A binder for this site on a phage integrase from Hyphomicrobiales had to suit several kinds of chemistry at once. The site combined a helical face, running from charged and polar side chains to small aliphatic and aromatic ones, with a neighbouring strand and loop bearing lysines. The problem was to cover the nonpolar surface without leaving buried polar groups short of partners.

Target sequence, possibly one domain of the protein: MENRHPMRSDDFSRYVVKHPASGIYRYYRRVPTVVAHLDKRAHVKKSLKTKDLKTALERAEQVHEAAENFWRALLAGNNNEHAFARY

Starting nanobody (VHH): QVQLQESGGGLVQAGGSLRLSCAASGNISSIAIMGWYRQAPGKERELVASITSGGITNYADSVKGRFTISRDNAKNTVYLQMNSLKPEDTAVYYCAALRYSNLFSDGSPNDYYDYWGQGTQVTVSS

This is the structural model for those sequences.
């Protein structure tokens, strides 16, 4: 009961998972239910390109904020949808 | 389309300081992450520092405590303040930007980032 909870209860750390074959960490998260009607992917994933947990958590914080901003923009329904709608 | 323009490189003595700037223009609202990478001769390009549009930073271990990345949202410019420079910091420094639309792409191994600047040389003499 430890690896997914560094010394702080931070939401993004629970999405950091280690790939069992390579040992490389990734940010892996289900698309939030509130936005699932606009983002049809079941999950999103981004390799954090490191086997070091400290580095992985630092990178995951950035990916997490960017993902939250992306989904927030989708929910707002603004013209930026065209920049994001290619999927 | 986004263009990135770097400035601030040069020659400096060990222990000195430099400040790099990267001005972004074009469709800047599409950018999720901007960063600085460097490549020394015979070495792989490596991350130096990166910053999200909301201000979350990331640093390579080799530069923590010496380099500071910052962002001026009004000017769409990212800065790299480099202090306590060492000869090992000698490299071409590149500005890079990643779009929101490519945040979760599996991506080609070619480039992780969508846009790159031309690079600016930093040379630290002993």
């Amino acid at each position: 009961m430890e690896n997914r909870h560094p010394m702080r209860s931070d939401d993004f750390s629970r999405y950091v998972v280690k790939h069992p074959a390579s040992g490389i960490y990734r940010y892996y998260r289900r698309v939030p239910t509130v936005v699932a009607h606009l983002d049809k992917r079941a999950h999103v994933k981004k390799s954090l390109k490191t086997k070091d947990l400290k580095t992985a958590l630092e990178r995951a914080e950035q990916v997490h904020e960017a993902a939250e901003n992306f989904w927030r923009a989708l929910l707002a329904g603004n013209n930026n949808e065209h920049a994001f709608a290619r999927y | 389309q986004v263009q990135l323009q770097e400035s601030g490189g040069g020659l400096v003595q060990a222990g000195g300081s430099l400040r790099l700037s990267c001005a972004a223009s074009g469709n800047i609202s599409s950018i999720a992450i901007m960063g600085w990478y460097r490549q020394a001769p015979g070495k792989e390009r490596e991350l130096v520092a990166s910053i999200t549009s909301g201000g979350i930073t990331n640093y390579a271990d080799s530069v923590k405590g010496r380099f500071t990345i910052s962002r001026d949202n009004a000017k769409n410019t990212v800065y790299l303040q480099m202090n306590s420079l060492k000869p090992e910091d000698t490299a071409v420094y590149y500005c890079a930007a990643l779009r929101y639309s490519n945040l979760f792409s599996d991506g080609s191994p070619n480039d992780y980032y969508d846009y790159w600047g031309q690079g600016t040389q930093v040379t630290v003499s002993s």

Every structure and binding effect described here was computed, and none was measured. Residues are numbered sequentially along each chain, without an antibody numbering scheme. At the start, the binder's CDR2 loop lay against the target helix around Gln62, while CDR3 reached from target Ala66 and Phe70 across to Lys46 and Lys49. Each round edited the parent, meaning the best design so far.

Round 1 changed binder Ser29 to Lys in CDR1, and computed binding stayed about level. The serine had grazed target Asn80, whereas the lysine rested against Glu81. Opposite charges were brought together, but exposed pairs often gain little because water already solvates them well. The edit was not kept.

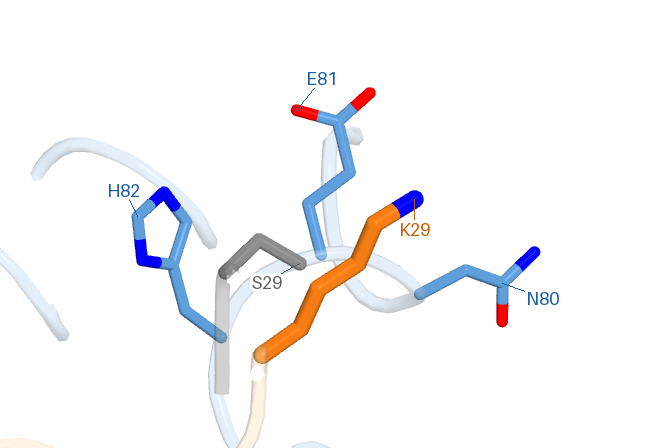
Ser29 to Lys, with the old side chain in gray, the new one in orange, and target Asn80, Glu81 and His82 in blue. In every panel, a dashed line is a polar contact in that particular model; the description keeps to bonds found in a majority of the models.

In round 2, Phe104 to Ile in CDR3 was predicted to weaken binding. The ring had lain against target Val44 and Ala67, and the isoleucine variant could not be placed reliably. A shorter, branched side chain may have been unable to span strand and helix, despite being hydrophobic too. Phe104 stayed.

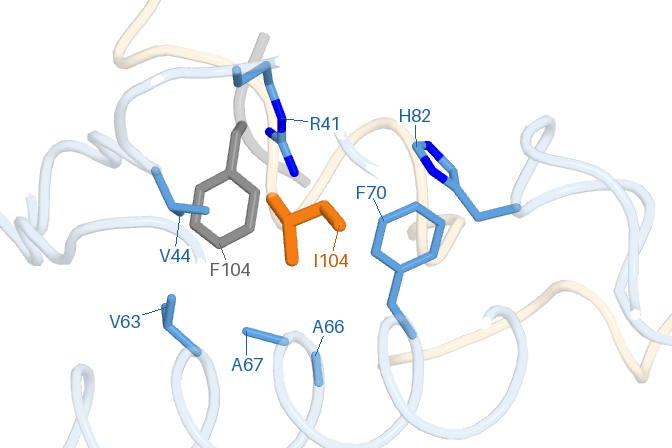
Phe104 to Ile, among target residues including Val44, Ala67 and Phe70.

Round 3 took CDR3's Tyr100 to Glu, and computed binding went up. Tyrosine had touched target Ala66 and Phe70, while glutamate kept only Phe70. Elsewhere, binder Ile33 gained contact with target Val63, and binder Asp106 gained a backbone hydrogen bond to target Lys49. Removing the bulky ring perhaps let the loops settle more favorably. This variant became the parent.

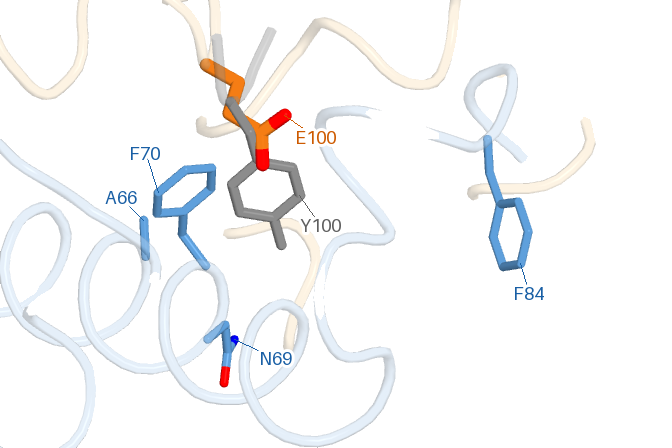
Tyr100 to Glu, with target Ala66, Asn69, Phe70 and Phe84.

Round 4 combined Ser30 to Arg in CDR1 with Ile56 to Leu in CDR2, a pair predicted to strengthen binding. Ser30 had lacked a steady partner, and the arginine only brushed target Arg86. Leu56 kept the isoleucine's backbone hydrogen bond to target Gln62 and its contact with Glu65, and also lay against Glu61 and Gln62. Leucine branches farther from the backbone, which may have suited the carbon stems of these polar residues. Neither edit was tested alone, so the credit could not be divided. Both were carried forward.

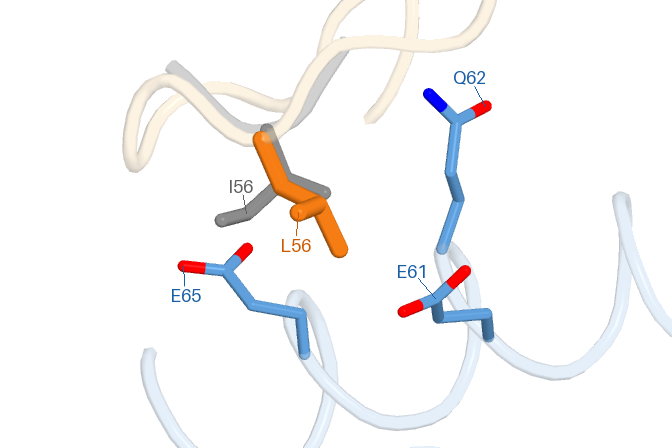
Ile56 to Leu, beside target Glu61, Gln62 and Glu65.

With Leu103 to Asp and Ser105 to Gly, both in CDR3, computed binding fell sharply in round 5. The leucine had covered target Val63, Ala66 and Ala67, and the serine had made a backbone hydrogen bond to target Lys46. The variant had no dependable bound arrangement. Placing a carboxylate on a nonpolar patch is costly, and glycine can loosen a loop, so either edit could have contributed. Both were discarded.

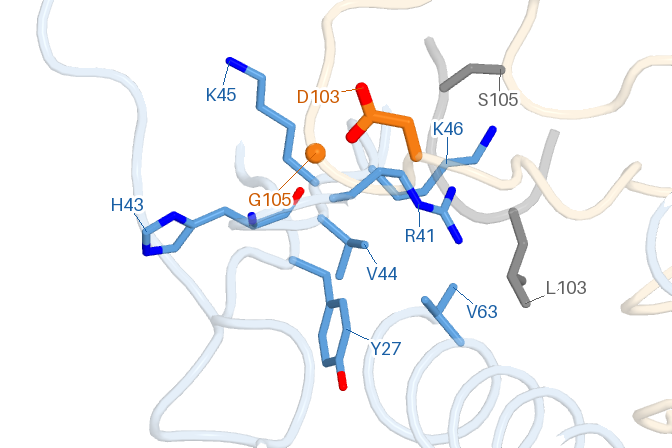
Leu103 to Asp and Ser105 to Gly, laid onto the parent's pose near target Val44, Lys45, Lys46 and Val63.

Round 6, Ser108 to Gly in CDR3, left predicted binding essentially unchanged. The serine's backbone hydrogen bond to target Lys49 gave way to a faint contact, and the backbone bonds from binder Ser105 and Asp106 to target Lys46 and Lys49 disappeared. Asp106 instead formed a salt bridge with target Arg26 and leaned on Lys45. Gains and losses apparently cancelled, and the parent was retained.

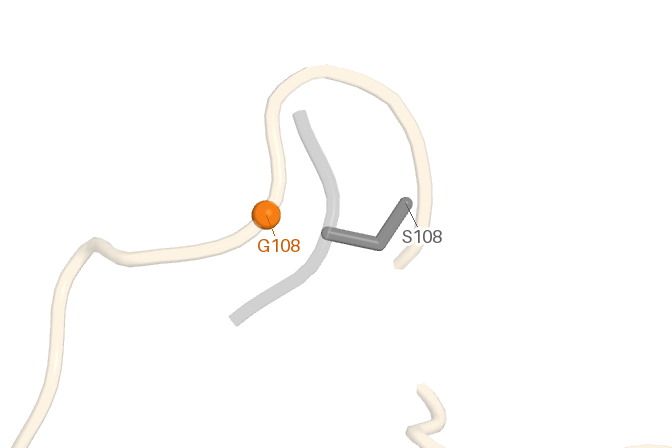
Ser108 to Gly, with no target residue near enough to be drawn.

Changing Ser101 to Thr in round 7 made no appreciable difference to computed binding. Neither residue at this CDR3 position held a steady contact with the target, so the added methyl group presumably had nothing to cover. Serine remained.

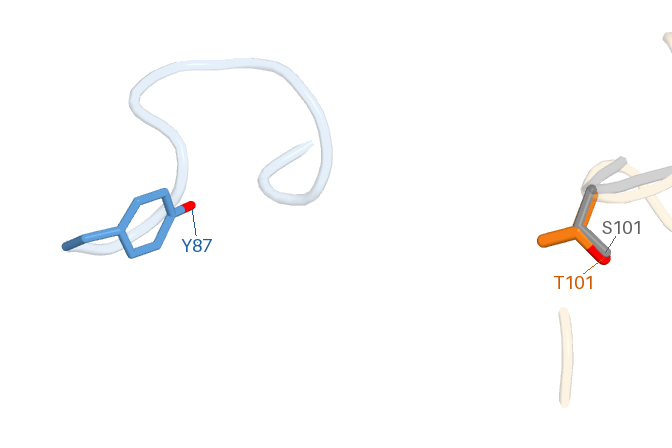
Ser101 to Thr, shown with target Tyr87.

In round 8, Leu98 to Ile in CDR3 was predicted to weaken binding greatly. Leucine had rested against target Lys46, but its isomer yielded no trustworthy complex. Moving the branch next to the backbone may have crowded the base of the loop or spoiled the fit against the lysine's aliphatic stem. Leu98 was kept.

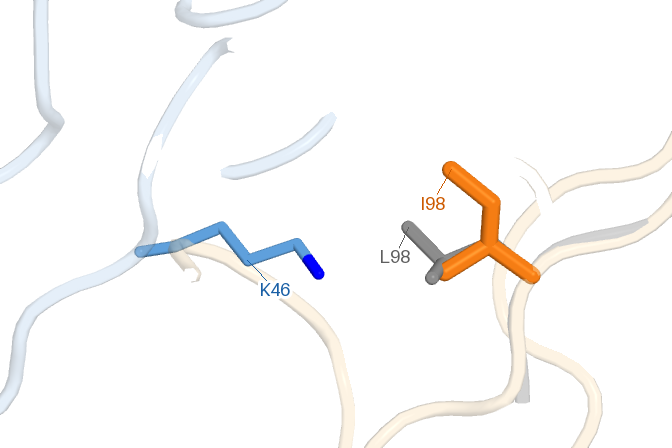
Leu98 to Ile, superimposed on the parent's pose beside target Lys46.

Round 9 changed Ser53 to Met in CDR2, and computed binding rose. The serine had only skimmed target Asn69, and the methionine had no persistent target contact, so the contacts did not explain the gain. Met53 joined Arg30, Leu56 and Glu100 in the new parent.

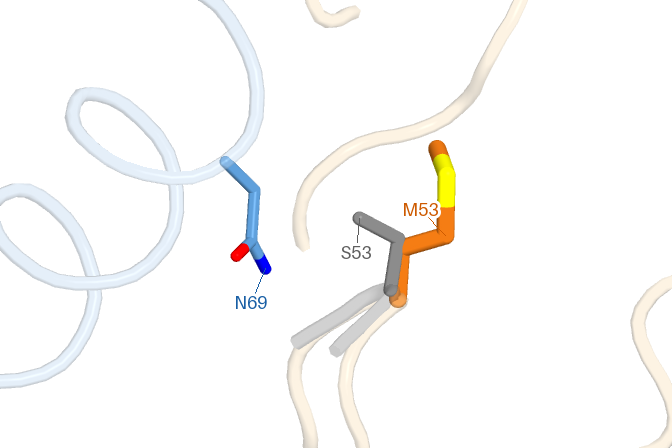
Ser53 to Met, shown with target Asn69.

Computed binding went down when round 10 changed Leu56 to Tyr in CDR2. Tyrosine made a hydrogen bond to target Glu61 and still lay against Glu61 and Glu65, but it gave up both the packing and the backbone bond with Gln62. Also lost were binder Ser50's backbone bond to Gln62, binder Asn58's contact with target Glu58, and the salt bridge from framework Asp61 to target Lys54. The larger ring probably displaced this side of the binder, costing more than its new bond returned. Leucine stayed.

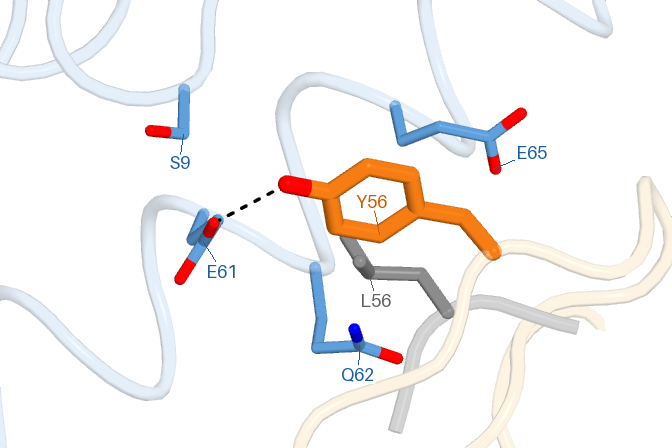
Leu56 to Tyr, with target Ser9, Glu61, Gln62 and Glu65.

Round 11 took Ile51 to Thr in CDR2, with little effect on predicted binding. Both residues made only glancing contact with target Gln62, suggesting that this side chain contributed little directly. The binder's neighbouring Thr52 gained packing against target Glu65, without evident benefit. The parent was unchanged.

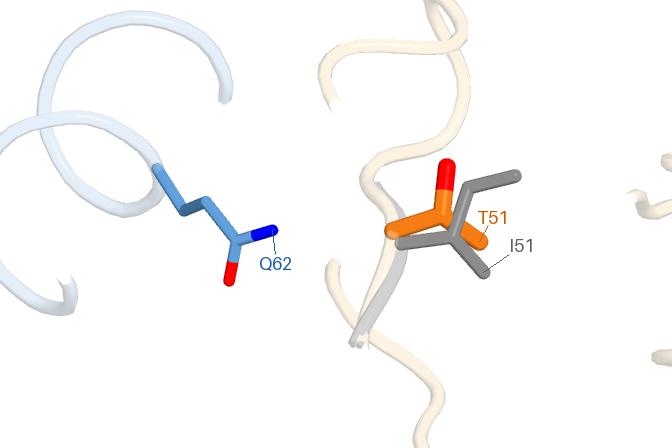
Ile51 to Thr, shown with target Gln62.

Tyr112 to Ala in CDR3, the edit of round 12, sent computed binding steeply down. The tyrosine had nestled among target Lys46, Leu48, Lys49, Arg59 and Val63, linking the strand and loop to the helix. With alanine, the binder found no reliable placement, most likely because a methyl group could not fill the space left by the ring. Tyr112 was retained.

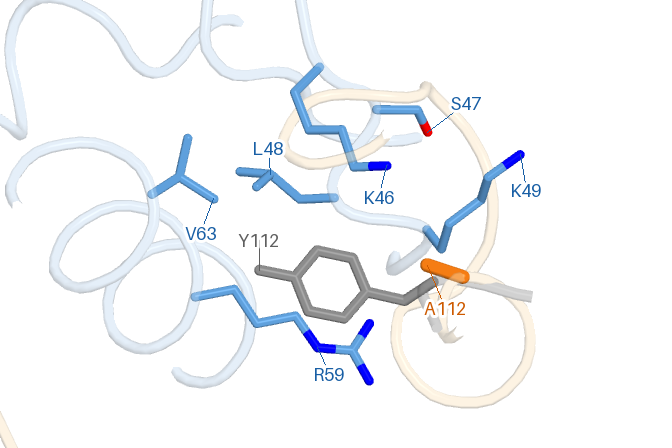
Tyr112 to Ala, laid onto the parent's pose among target Lys46, Leu48, Lys49, Arg59 and Val63.

Round 13 paired Ile51 to Asn in CDR2 with Phe104 to Trp in CDR3, and together they were predicted to weaken binding severely. Position 51 still only grazed target Gln62. Tryptophan kept the phenylalanine's contacts with target Arg41, Val44 and Ala67 but exchanged Trp71 for Phe70. Binder Leu103 lost target Ala67, although binder Asp106 gained a salt bridge to target Arg26. The larger ring may have disturbed the nonpolar patch, or asparagine may have unsettled the binder's own packing. The effects could not be separated, and neither edit was kept.

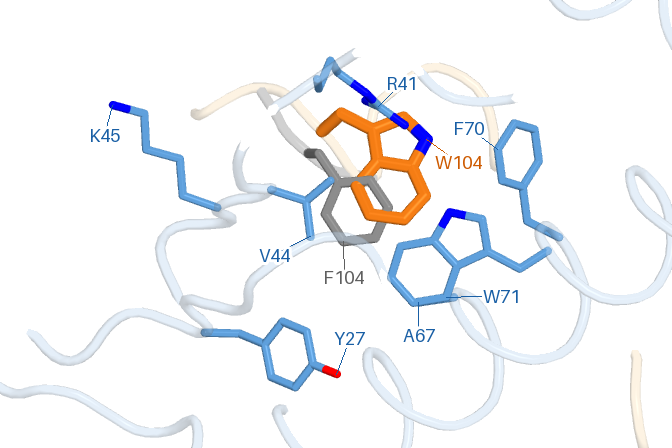
Phe104 to Trp, among target residues including Arg41, Val44, Ala67, Phe70 and Trp71.

In round 14, Asp106 to Glu in CDR3 brought a large drop in computed binding. Aspartate had formed a backbone hydrogen bond to target Lys49, and the glutamate variant's position on the target was uncertain. Since the charge was preserved, the extra methylene perhaps disturbed the loop's shape, though the backbone contact alone did not explain so large a loss. Asp106 stayed.

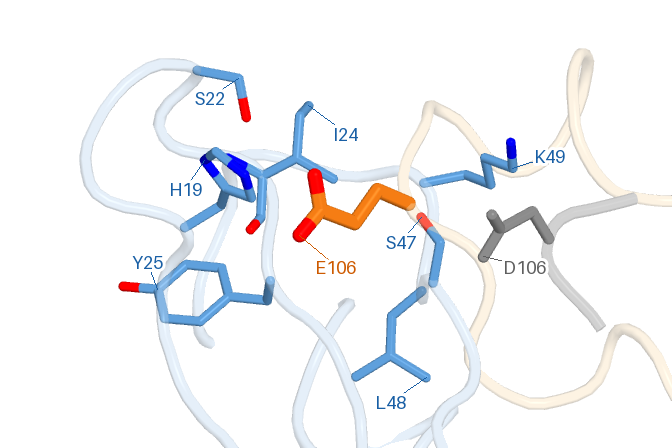
Asp106 to Glu, overlaid on the parent's pose near target Ser47, Leu48 and Lys49.

Round 15 changed Ser105 to Thr in CDR3, and predicted binding held roughly steady. The backbone hydrogen bond to target Lys46 was replaced by light contact with Lys45 and Lys46. As in round 6, this particular bond seemed dispensable. The edit was not adopted.

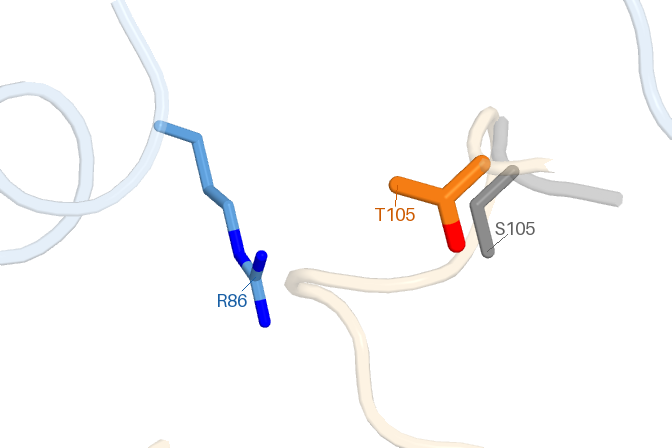
Ser105 to Thr, shown with target Arg86.

Gly54 to Phe in CDR2 was predicted to weaken binding in round 16. Glycine had lightly touched target Glu65 and Asn69. The new ring settled against Asn69, but binder Leu103 lost its contact with target Ala67. Added bulk may have tilted the binder or strained a turn suited to glycine, which was retained.

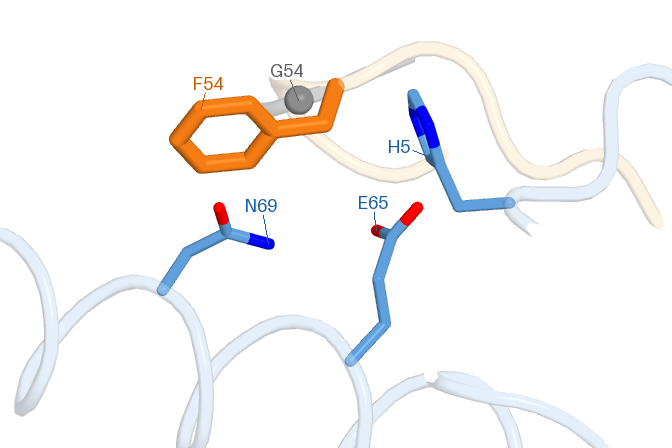
Gly54 to Phe, with target His5, Glu65 and Asn69.

Round 17 introduced Glu100 to Trp and Ser105 to Trp in CDR3, and computed binding fell far below the parent's. Glu100 had lain against target Phe70, and Ser105 had made its backbone bond to target Lys46. No credible complex emerged for the variant. The indole rings plausibly overcrowded the loop, although neither could be blamed individually, and both edits were dropped.

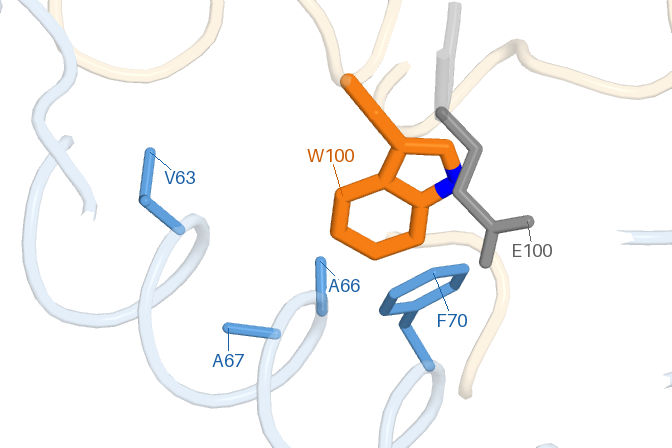
Glu100 to Trp, laid onto the parent's pose with target Val63, Ala66, Ala67 and Phe70.

The best design was therefore the parent formed in round 9, carrying Ser30 to Arg, Ser53 to Met, Ile56 to Leu and Tyr100 to Glu. It was predicted to bind far better than the starting nanobody, and its interface was modelled with confidence.

Final sequence: QVQLQESGGGLVQAGGSLRLSCAASGNISRIAIMGWYRQAPGKERELVASITMGGLTNYADSVKGRFTISRDNAKNTVYLQMNSLKPEDTAVYYCAALRESNLFSDGSPNDYYDYWGQGTQVTVSS

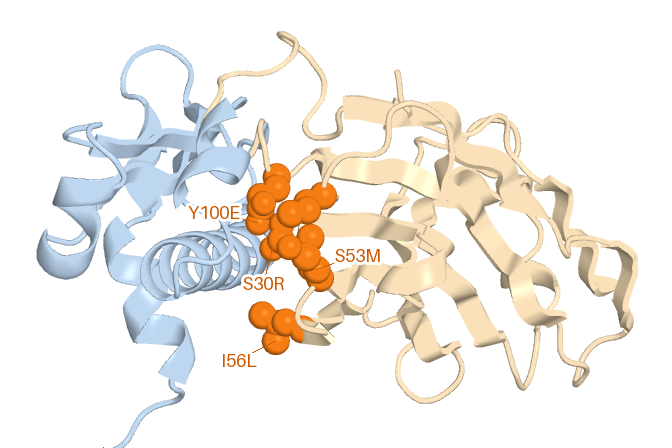
The whole final complex, with the target in pale blue, the binder in pale orange and the side chains that differ from the start as orange spheres.

For this target, the predictions favored a CDR3 with closely fitted hydrophobic side chains: Leu103 over target Val63, Ala66 and Ala67, Phe104 among target Arg41, Val44, Ala67 and Trp71, Leu98 against target Lys46, and Tyr112 bridging strand, loop and helix. The same loop held target Lys46 and Lys49 through backbone hydrogen bonds, with aspartate preferred to glutamate at binder position 106 and glutamate to tyrosine at 100. Along the polar part of the helix, the favored design used binder Ser50 and Thr52 to hydrogen-bond to target Gln62 and Glu65, Ile33 and Leu56 to pack around Gln62, and Asp61 to pair with target Lys54. Methionine was preferred at binder position 53, for no visible reason.

The predictions argued against isoleucine at binder positions 98 and 104, removal of the ring at 112, and aromatic bulk at 54 or 56. Charge at 103 and tryptophan at 100, 104 or 105 were also suspect, though seen only in paired edits. Across this interface, the shape of a side chain appeared to matter as much as its chemical class.